# Side-chain replacements in a nanobody against a bacterial PIN domain protein

The target was a putative nucleic-acid-binding protein from bacteria that contains a PIN domain.

Target sequence: MKVALDTNILAYAEGVNGGARQATTNTWLEAAPIGDVVIPAQALGELFNLLVRKAGRSPADAQEAVLAWRNAYPVVDTSAEIVVQAARLVAHHGLSTWDAVILAAAGAAGCRLLLSEDLQDGFNWGGLTVVNPYTASDRSTDRSTSAKASVDRPASDPYPPLGWLR

Starting nanobody, numbered sequentially along the chain: QVQLVESGGGMVQPGGSLRLSCAASGFLFFLAAMSWVRRAPGKGPEWVSTIGFGDGTTDYADSVKGRFTISRDNAKNTLYLQMNSLKPEDTALYYCAKASAENPGEYDYWGQGTQVTVSS

The predicted pose of the binder on its target:
Amino acid sequence: MKVALDTNILAYAEGVNGGARQATTNTWLEAAPIGDVVIPAQALGELFNLLVRKAGRSPADAQEAVLAWRNAYPVVDTSAEIVVQAARLVAHHGLSTWDAVILAAAGAAGCRLLLSEDLQDGFNWGGLTVVNPYTASDRSTDRSTSAKASVDRPASDPYPPLGWLR
Amino acid sequence: QVQLVESGGGMVQPGGSLRLSCAASGFLFFLAAMSWVRRAPGKGPEWVSTIGFGDGTTDYADSVKGRFTISRDNAKNTLYLQMNSLKPEDTALYYCAKASAENPGEYDYWGQGTQVTVSS
């Protein structure tokens, strides 16, 4: 199953936002077959900017991080056709421009899923589904035990792996 | 800020074993190719072993093949070198090195090194 990553997933893997969700995100990535994960080129550009402006990395360190992602996973280039499809997504579905570029690139790569925190969870377009992996675990089986007031989970990772979405 | 900190060096007799560790921080460890490089007294650096990103492929210098094993624990951000059947010629300062993503085959960060001494 081919999966695309939005910018926020990459940022959490890099420890942005104080390292919250970093361990959970990296557990999924390490479990995923490398051939099942693709990265839209737009997400890499947004990651670079976010690492410099939000995470306080030097441009050289941000460049190194972006190159490491590009070396590890297939990257989907932003073609003119992807931009045209993104414009249709904006016009017909009201997505923001750059979110639409990421989604269109995922579609062009033949992805079934786009992992994203910012796009609408469950949005479906041409057989591609947006999934927020951080709320999906909350939606599944944990709710029956969590319905008890203030029951804490063990100190280990509170987010179960997605089973790499199988 | 990238940091690489080696440990586990020491003095052993020929035929002995040591396990070196390298604690990494300041970068996404599992995406990096990592190497061990050694410097014997009065000599230049000598590549020992490389492990690719993830649980990637390993490669070894001919002088250590079959005796040394490189490994990584991505959950702990730690690189290892298991050294068996040690010889006096393995005596060196052992460095952990991070491969450059921009220029593969070059290293952009190094640790301080840990000393390995093999003598009777």
């Amino acid at each position: 199953m081919k999966v695309a990553l939005d910018t926020n997933i990459l940022a959490y893997a890099e420890g942005v936002n104080g390292g919250a969700r970093q361990a959970t995100t990296n557990t999924w990535l390490e479990a995923a077959p490398i051939g099942d994960v693709v990265i839209p080129a737009q997400a890499l550009g947004e990651l670079f900017n976010l690492l410099v402006r939000k995470a306080g990395r030097s441009p050289a360190d941000a460049q190194e991080a972006v190159l490491a992602w590009r070396n590890a996973y297939p990257v989907v280039d932003t073609s003119a056709e992807i931009v045209v499809q993104a414009a249709r997504l904006v016009a017909h579905h009201g997505l923001s421009t750059w979110d639409a570029v990421i989604l269109a690139a995922a579609g062009a790569a033949g992805c079934r899923l786009l992992l994203s925190e910012d796009l609408q969870d469950g949005f479906n377009w041409g057989g591609l589904t947006v999934v927020n992996p951080y709320t999906a675990s909350d939606r599944s089986t944990d709710r029956s035990t969590s319905a008890k007031a203030s029951v804490d989970r063990p100190a280990s990772d509170p987010y179960p792996p997605l089973g790499w979405l199988r | 800020q990238v940091q690489l900190v080696e440990s586990g060096g020491g003095m052993v007799q020929p035929g002995g074993s040591l396990r070196l560790s390298c604690a990494a921080s300041g970068f996404l460890f599992f995406l990096a190719a990592m190497s061990w490089v050694r410097r014997a007294p009065g000599k230049g650096p000598e590549w020992v072993s490389t492990i690719g990103f993830g649980d990637g492929t390993t490669d070894y210098a001919d002088s250590v093949k079959g005796r040394f094993t490189i490994s990584r624990d991505n959950a702990k951000n730690t690189l290892y070198l298991q050294m068996n059947s040690l010889k006096p010629e393995d005596t060196a300062l052992y460095y952990c090195a991070k491969a450059s993503a921009e220029n593969p085959g070059e290293y952009d960060y190094w640790g301080q090194g840990t000393q390995v001494t093999v003598s009777s």

All structures and all effects of sequence changes described here were predicted computationally, not measured.

## CDR3 at the target's Glu64

Trial 1 introduced K98L/S100Y into CDR3 and ranked far worse than the starting design, which served as the baseline. The binder's Lys98 had formed a salt bridge with the target's helical Glu64, which Ser100 only grazed. The variant could not be placed reliably. Losing the charge pair was a plausible cause, though the bulky tyrosine may have contributed.

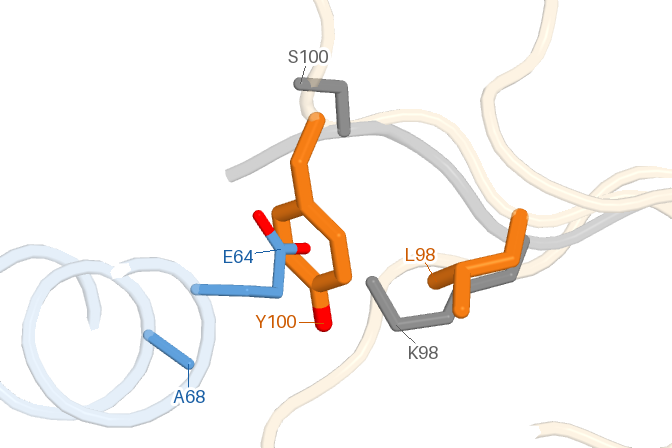
K98L/S100Y overlaid on the earlier pose, with old side chains in gray, new ones in orange, and the target's Glu64 and Ala68 in blue. Throughout, dashed lines are the polar contacts of just the one model drawn; only those that persist from model to model count as bonds in the text.

## CDR1 and the neighboring CDR2

In trial 2, F30Y in CDR1 was predicted to destabilize the complex severely. Phe30 had rested against the target's Asn26, Leu29 and Glu30, and adding a single hydroxyl left no dependable binding mode. The old contacts did not explain so large an effect.

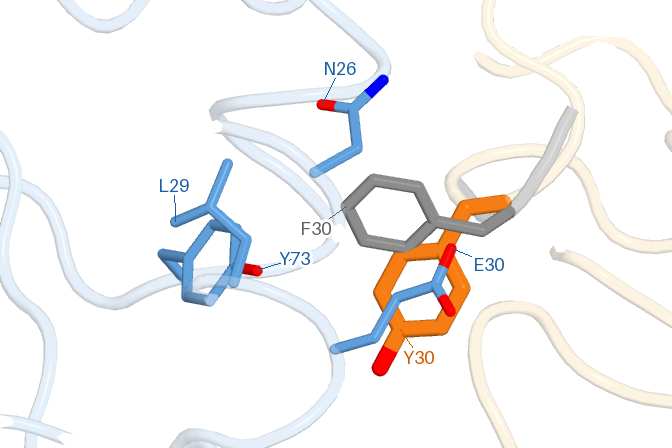
F30Y overlaid on the earlier pose, beside the target's Asn26, Leu29, Glu30 and Tyr73.

Trial 3 changed the next residue, L31Q, with a strongly negative predicted effect. Leu31 had lain against the target's Ala68 and Trp69, whereas the glutamine variant found no convincing pose. A polar amide probably suited this hydrophobic patch poorly.

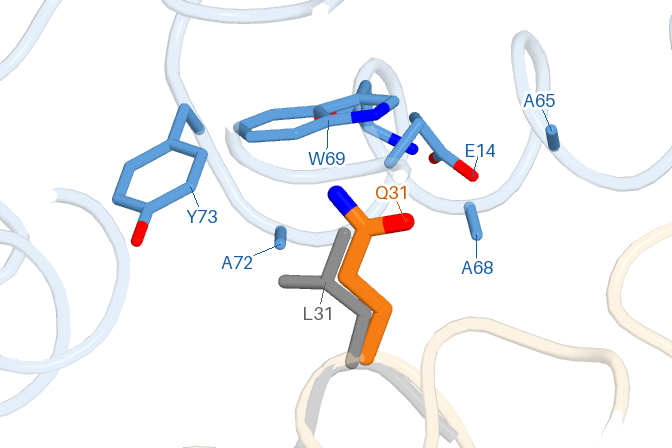
L31Q overlaid on the earlier pose, near the target's Ala68, Trp69 and their neighbors.

Trial 4 paired F30Y with G54K in CDR2 and ranked better, becoming the baseline. Tyr30 kept the phenylalanine's packing and added a hydrogen bond to the target's Asn26. Where Gly54 had made no lasting contact, lysine hydrogen-bonded to the target's Tyr73 and the backbone of Leu29 and Ala32, and lay along Glu30 and Ile34. The binder's Phe53 traded the target's Ile34 for Asn71. Since F30Y alone had been harmful, the lysine made the difference, perhaps by satisfying carbonyls exposed at the end of a helix.

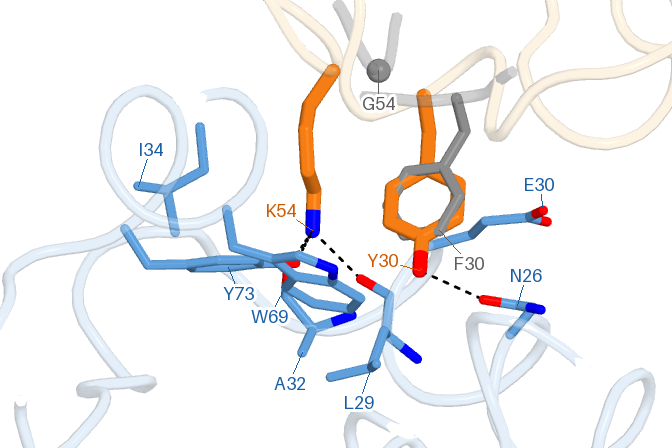
F30Y/G54K among the target's Asn26, Leu29, Glu30, Ala32, Ile34 and Tyr73.

## The edge of CDR3

With S100K in trial 5, the modelled interaction got stronger, and the replacement was carried forward. Like the serine, Lys100 only brushed the target's Glu64, so direct contacts did not account for the gain. Longer-range attraction may have helped, particularly as the binder's own acidic Asp108 sat close to that glutamate.

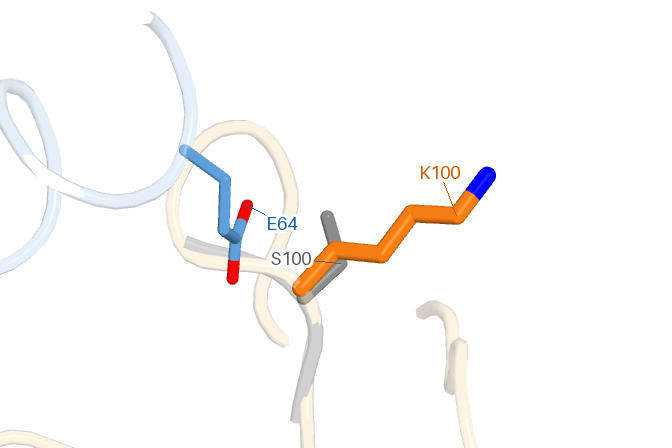
S100K beside the target's Glu64.

## Positions 54, 30 and 28 in CDR2 and CDR1

Trial 6, the reversion K54G, ranked far below the baseline. Without the lysine's hydrogen bonds to the target's Leu29, Ala32 and Tyr73, or its contact with Ile34, the nanobody had no well-defined placement. As in trial 2, Tyr30 fared badly alongside Gly54.

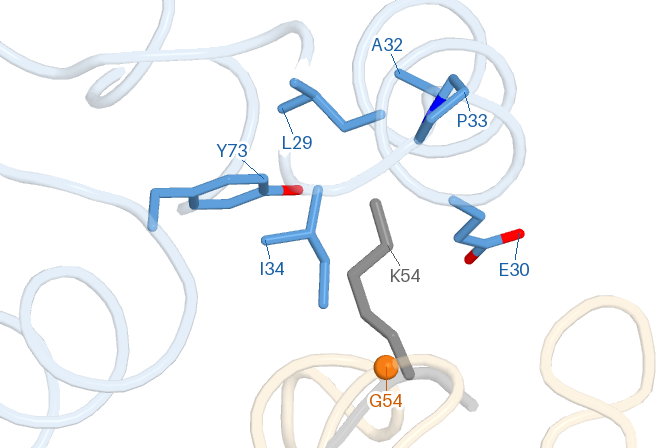
K54G overlaid on the earlier pose, near the target's Leu29, Ala32, Ile34 and Tyr73.

Trial 7 reverted both positions, Y30F/K54G, and was predicted to be harmful. Phe30 touched the target's Leu29 and Glu30 but not Asn26, and Gly54 scarcely reached Ile34. The penalty was smaller than for K54G alone, suggesting that the positions were coupled: phenylalanine coped without the lysine better than tyrosine did.

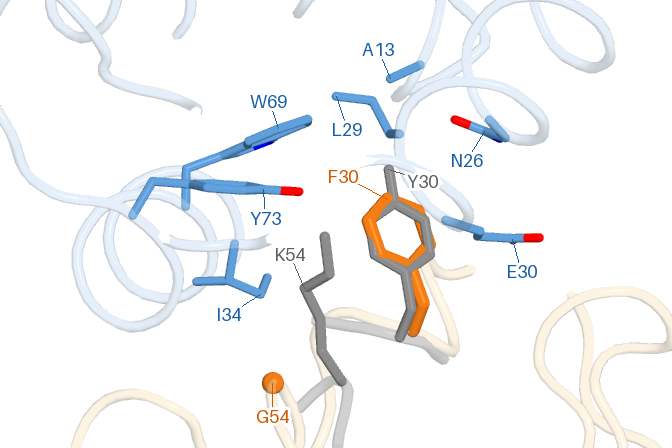
Y30F/K54G with the target's Asn26, Leu29, Glu30, Ile34 and Tyr73.

L28M/K54Y, in trial 8, made the modelled interaction much weaker. Leu28 in CDR1 had sat against the target's Glu14 and Trp69, and no trustworthy pose emerged for the variant. Tyrosine lacks lysine's charge and flexible reach toward backbone carbonyls, but the longer methionine could also have been responsible.

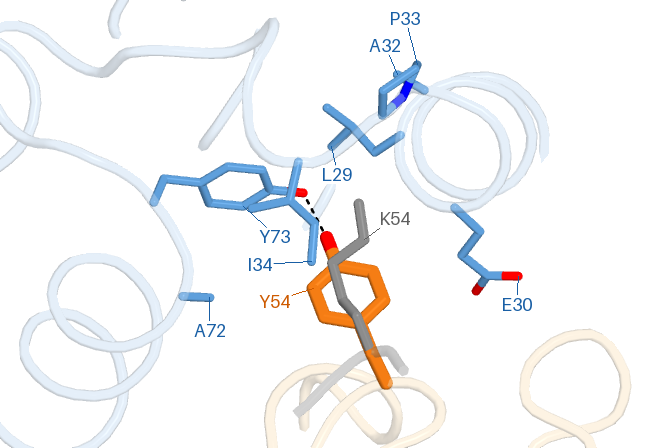
The K54Y replacement near the target's Leu29, Ala32, Ile34 and Tyr73.

Trial 9 tested L28V, which was predicted to stabilize the complex and joined the baseline. Valine kept the same target partners, Glu14 and Trp69, while contacts nearby rearranged. The binder's Tyr30 switched its hydrogen bond from the target's Asn26 to Tyr73, and framework Asn74 gained packing and a hydrogen bond with the target's Glu30. Both Tyr30 and Lys54 let go of the target's Leu29. The shorter side chain may have allowed CDR1 to settle more comfortably.

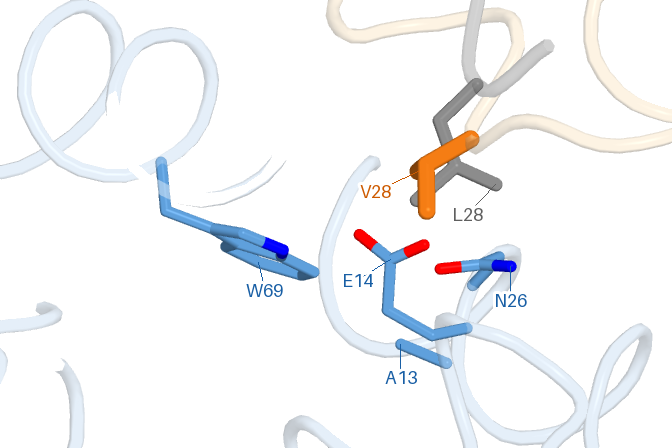
L28V beside the target's Ala13, Glu14, Asn26 and Trp69.

## CDR3 and CDR1 against the target's helices

In trial 10, A101M in CDR3 ranked worse. Ala101 had nestled against the target's Leu67 and Ala68, with backbone hydrogen bonds to Glu64 and Asn71. Methionine kept the packing and extended it to Asn71 but lost the hydrogen bond there, while the binder's Lys54 picked up the target's Ile34. The extra bulk probably held the loop's backbone away from the helix.

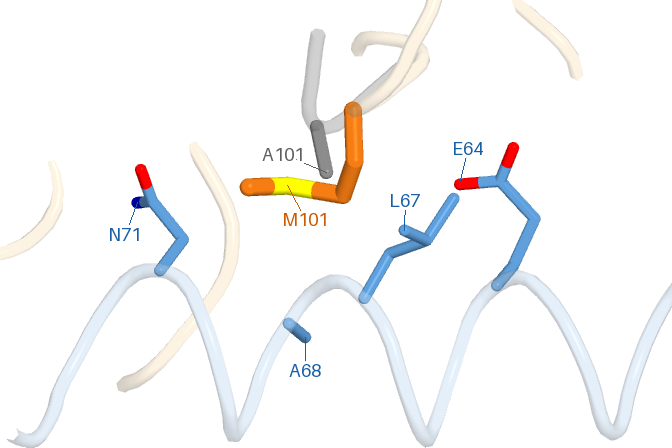
A101M with the old binder overlaid on the new pose, beside the target's Glu64, Leu67, Ala68 and Asn71.

The predicted effect of Y30I in trial 11 was strongly negative. Isoleucine contacted the target's Leu29 and Glu30, giving up the tyrosine's contact with Asn26 and its hydrogen bond to Tyr73. A short, branched side chain apparently could not stand in for the ring.

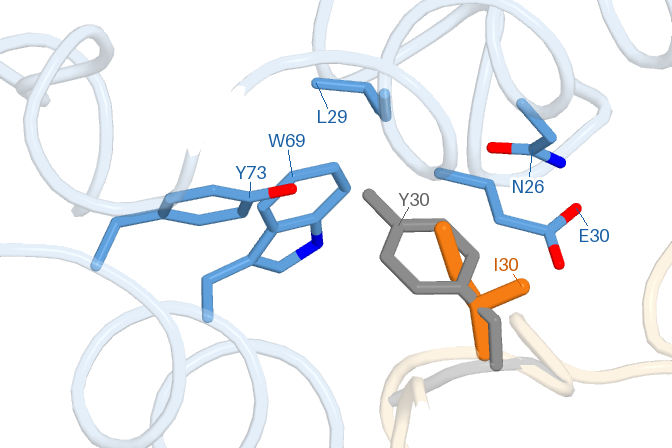
Y30I among the target's Asn26, Leu29, Glu30 and Tyr73.

Trial 12 combined replacements in CDR1 and CDR3, V28T/Y109R, and the modelled interaction weakened. Thr28 stayed against the target's Trp69 and hydrogen-bonded to Glu14 and the backbone of Ala13. Arg109 replaced the tyrosine's hydrogen bond to the target's Asp61 with a salt bridge. These polar contacts may not have repaid the cost of shedding water, although neither replacement could be blamed individually.

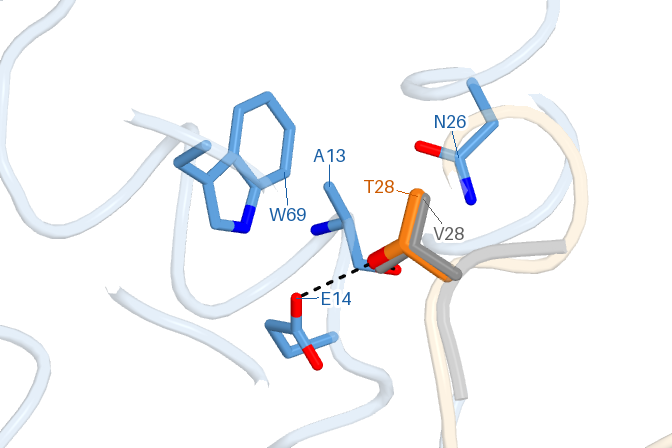
The V28T replacement beside the target's Ala13, Glu14 and Trp69.

A101L, in trial 13, was predicted to be very harmful. Leucine still met the target's Leu67 and Ala68 but, like methionine, lost the backbone hydrogen bond to Asn71. The binder's Lys98 also lost its salt bridge to the target's Glu64, and Val28 came away from Trp69. New contacts from Lys54 to the target's Glu30 and Ile34 did not compensate. Crowding at one position seemed to spread across the interface.

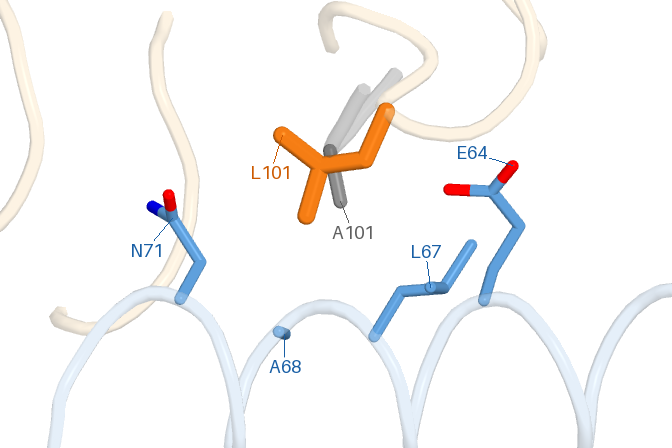
A101L against the target's Glu64, Leu67, Ala68 and Asn71.

Trial 14, Y30D, ranked far worse. No reliable pose remained once the ring contacting the target's Asn26, Glu30 and Tyr73 was gone. Aspartate would also have brought a negative charge near Glu30, probably compounding the loss of aromatic packing.

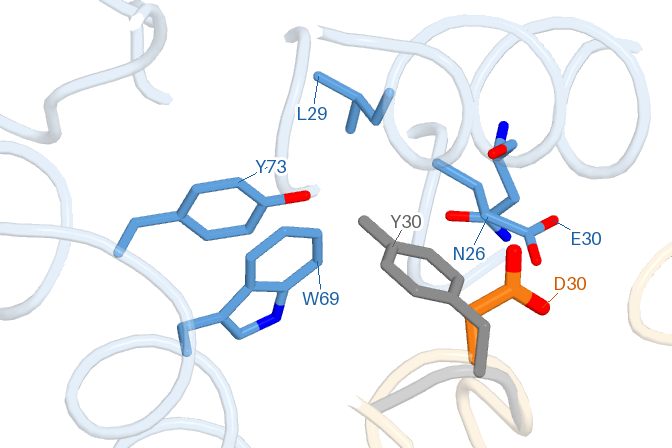
Y30D overlaid on the earlier pose, near the target's Asn26, Glu30 and Tyr73.

In trial 15, V28F/T57G was predicted to destabilize the complex. Phe28 left the target's Glu14 to lie across Ala68, Trp69, Ala72 and Tyr73, and the nanobody moved on the surface. Its Tyr30 lost the target's Asn26 and Tyr73, and its Asn74 no longer packed against Glu30. Position 57 in CDR2 made no persistent contact before or after, so the large ring was the likelier cause, although glycine could have loosened its loop.

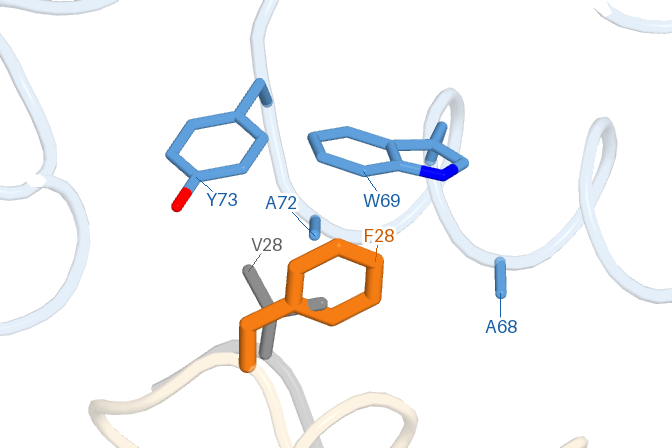
V28F with the old binder overlaid on the new pose, beside the target's Ala68, Trp69, Ala72 and Tyr73.

## Along the target's helix from Asp61 to Ala72

Trial 16 made the CDR3 replacement Y109A, and the predicted effect was negative. Tyr109 had hydrogen-bonded to the target's Asp61, whereas alanine made no consistent contact. It was presumably too short, and it had no side-chain donor to offer.

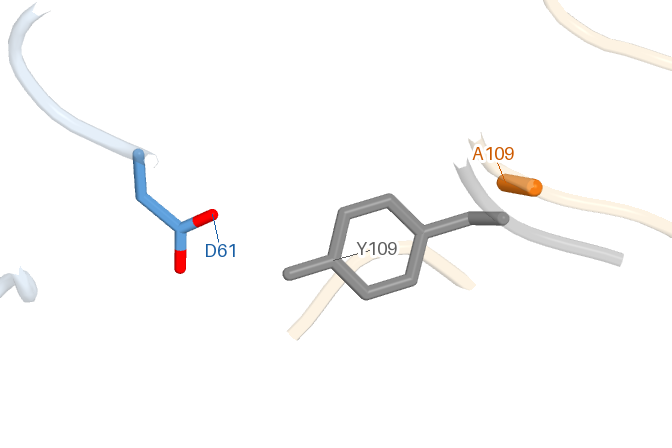
Y109A opposite the target's Asp61.

Trial 17, F53L/A101L, ranked worse than the baseline. In CDR2, Leu53 kept the phenylalanine's contact with the target's Ala72 but not Asn71. Leu101 again lacked the backbone hydrogen bond to Asn71, and the Lys98 salt bridge again disappeared. The binder's Glu102 gained a hydrogen bond to the target's Gln63 and a backbone one to Glu64, which may explain why the penalty was milder than for A101L alone. F53L was never tested by itself.

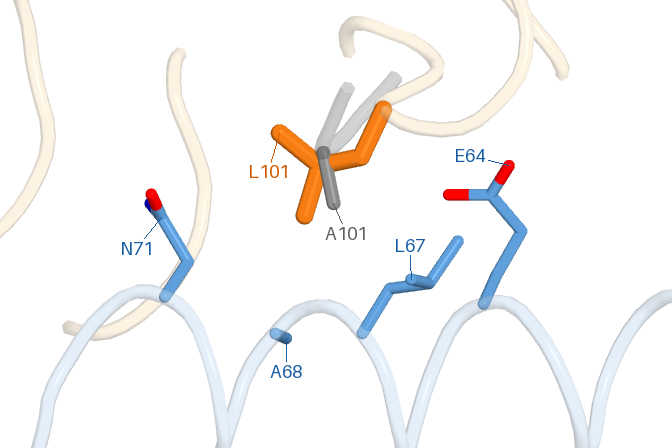
The A101L replacement with the target's Glu64, Leu67, Ala68 and Asn71.

## The whole interface

The best design was the one from trial 9, carrying L28V/F30Y/G54K/S100K. It ranked far better than the start, and its interface was predicted with moderate confidence.

Final sequence: QVQLVESGGGMVQPGGSLRLSCAASGFVFYLAAMSWVRRAPGKGPEWVSTIGFKDGTTDYADSVKGRFTISRDNAKNTLYLQMNSLKPEDTALYYCAKAKAENPGEYDYWGQGTQVTVSS

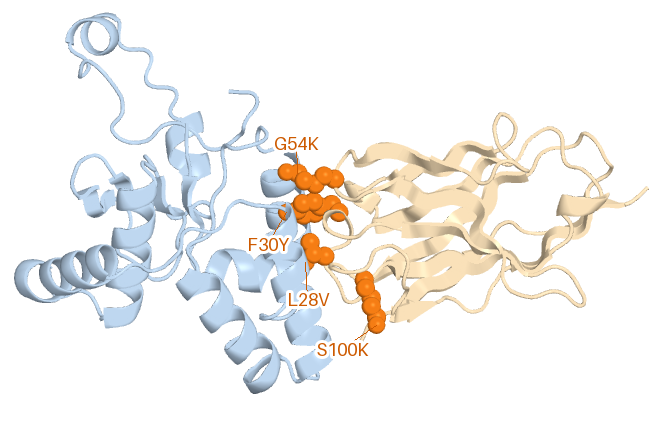
The final complex, with the target in pale blue, the binder in pale orange and the side chains that differ from the start as orange spheres.

In CDR1, the predictions favored a compact valine at 28 against the target's Glu14 and Trp69, an aromatic ring at 30 over Asn26 and Glu30, and a hydrophobic leucine at 31 on Ala68 and Trp69. Tyrosine at 30 did well only with lysine at 54 in CDR2, even though that lysine was not among the final model's steady contacts. Phe53 covered the target's Asn71 and Ala72, and framework Asn74 hydrogen-bonded to its Glu30.

In CDR3, they favored lysines at 98 and 100 near the target's Glu64, a small alanine at 101 that let the backbone bond to Glu64 and Asn71, and a tyrosine at 109 reaching Asp61. They argued against bulk at 101 and probably at 28, isoleucine or aspartate at 30, a polar amide at 31, and removing the side chain of Lys54 or Tyr109.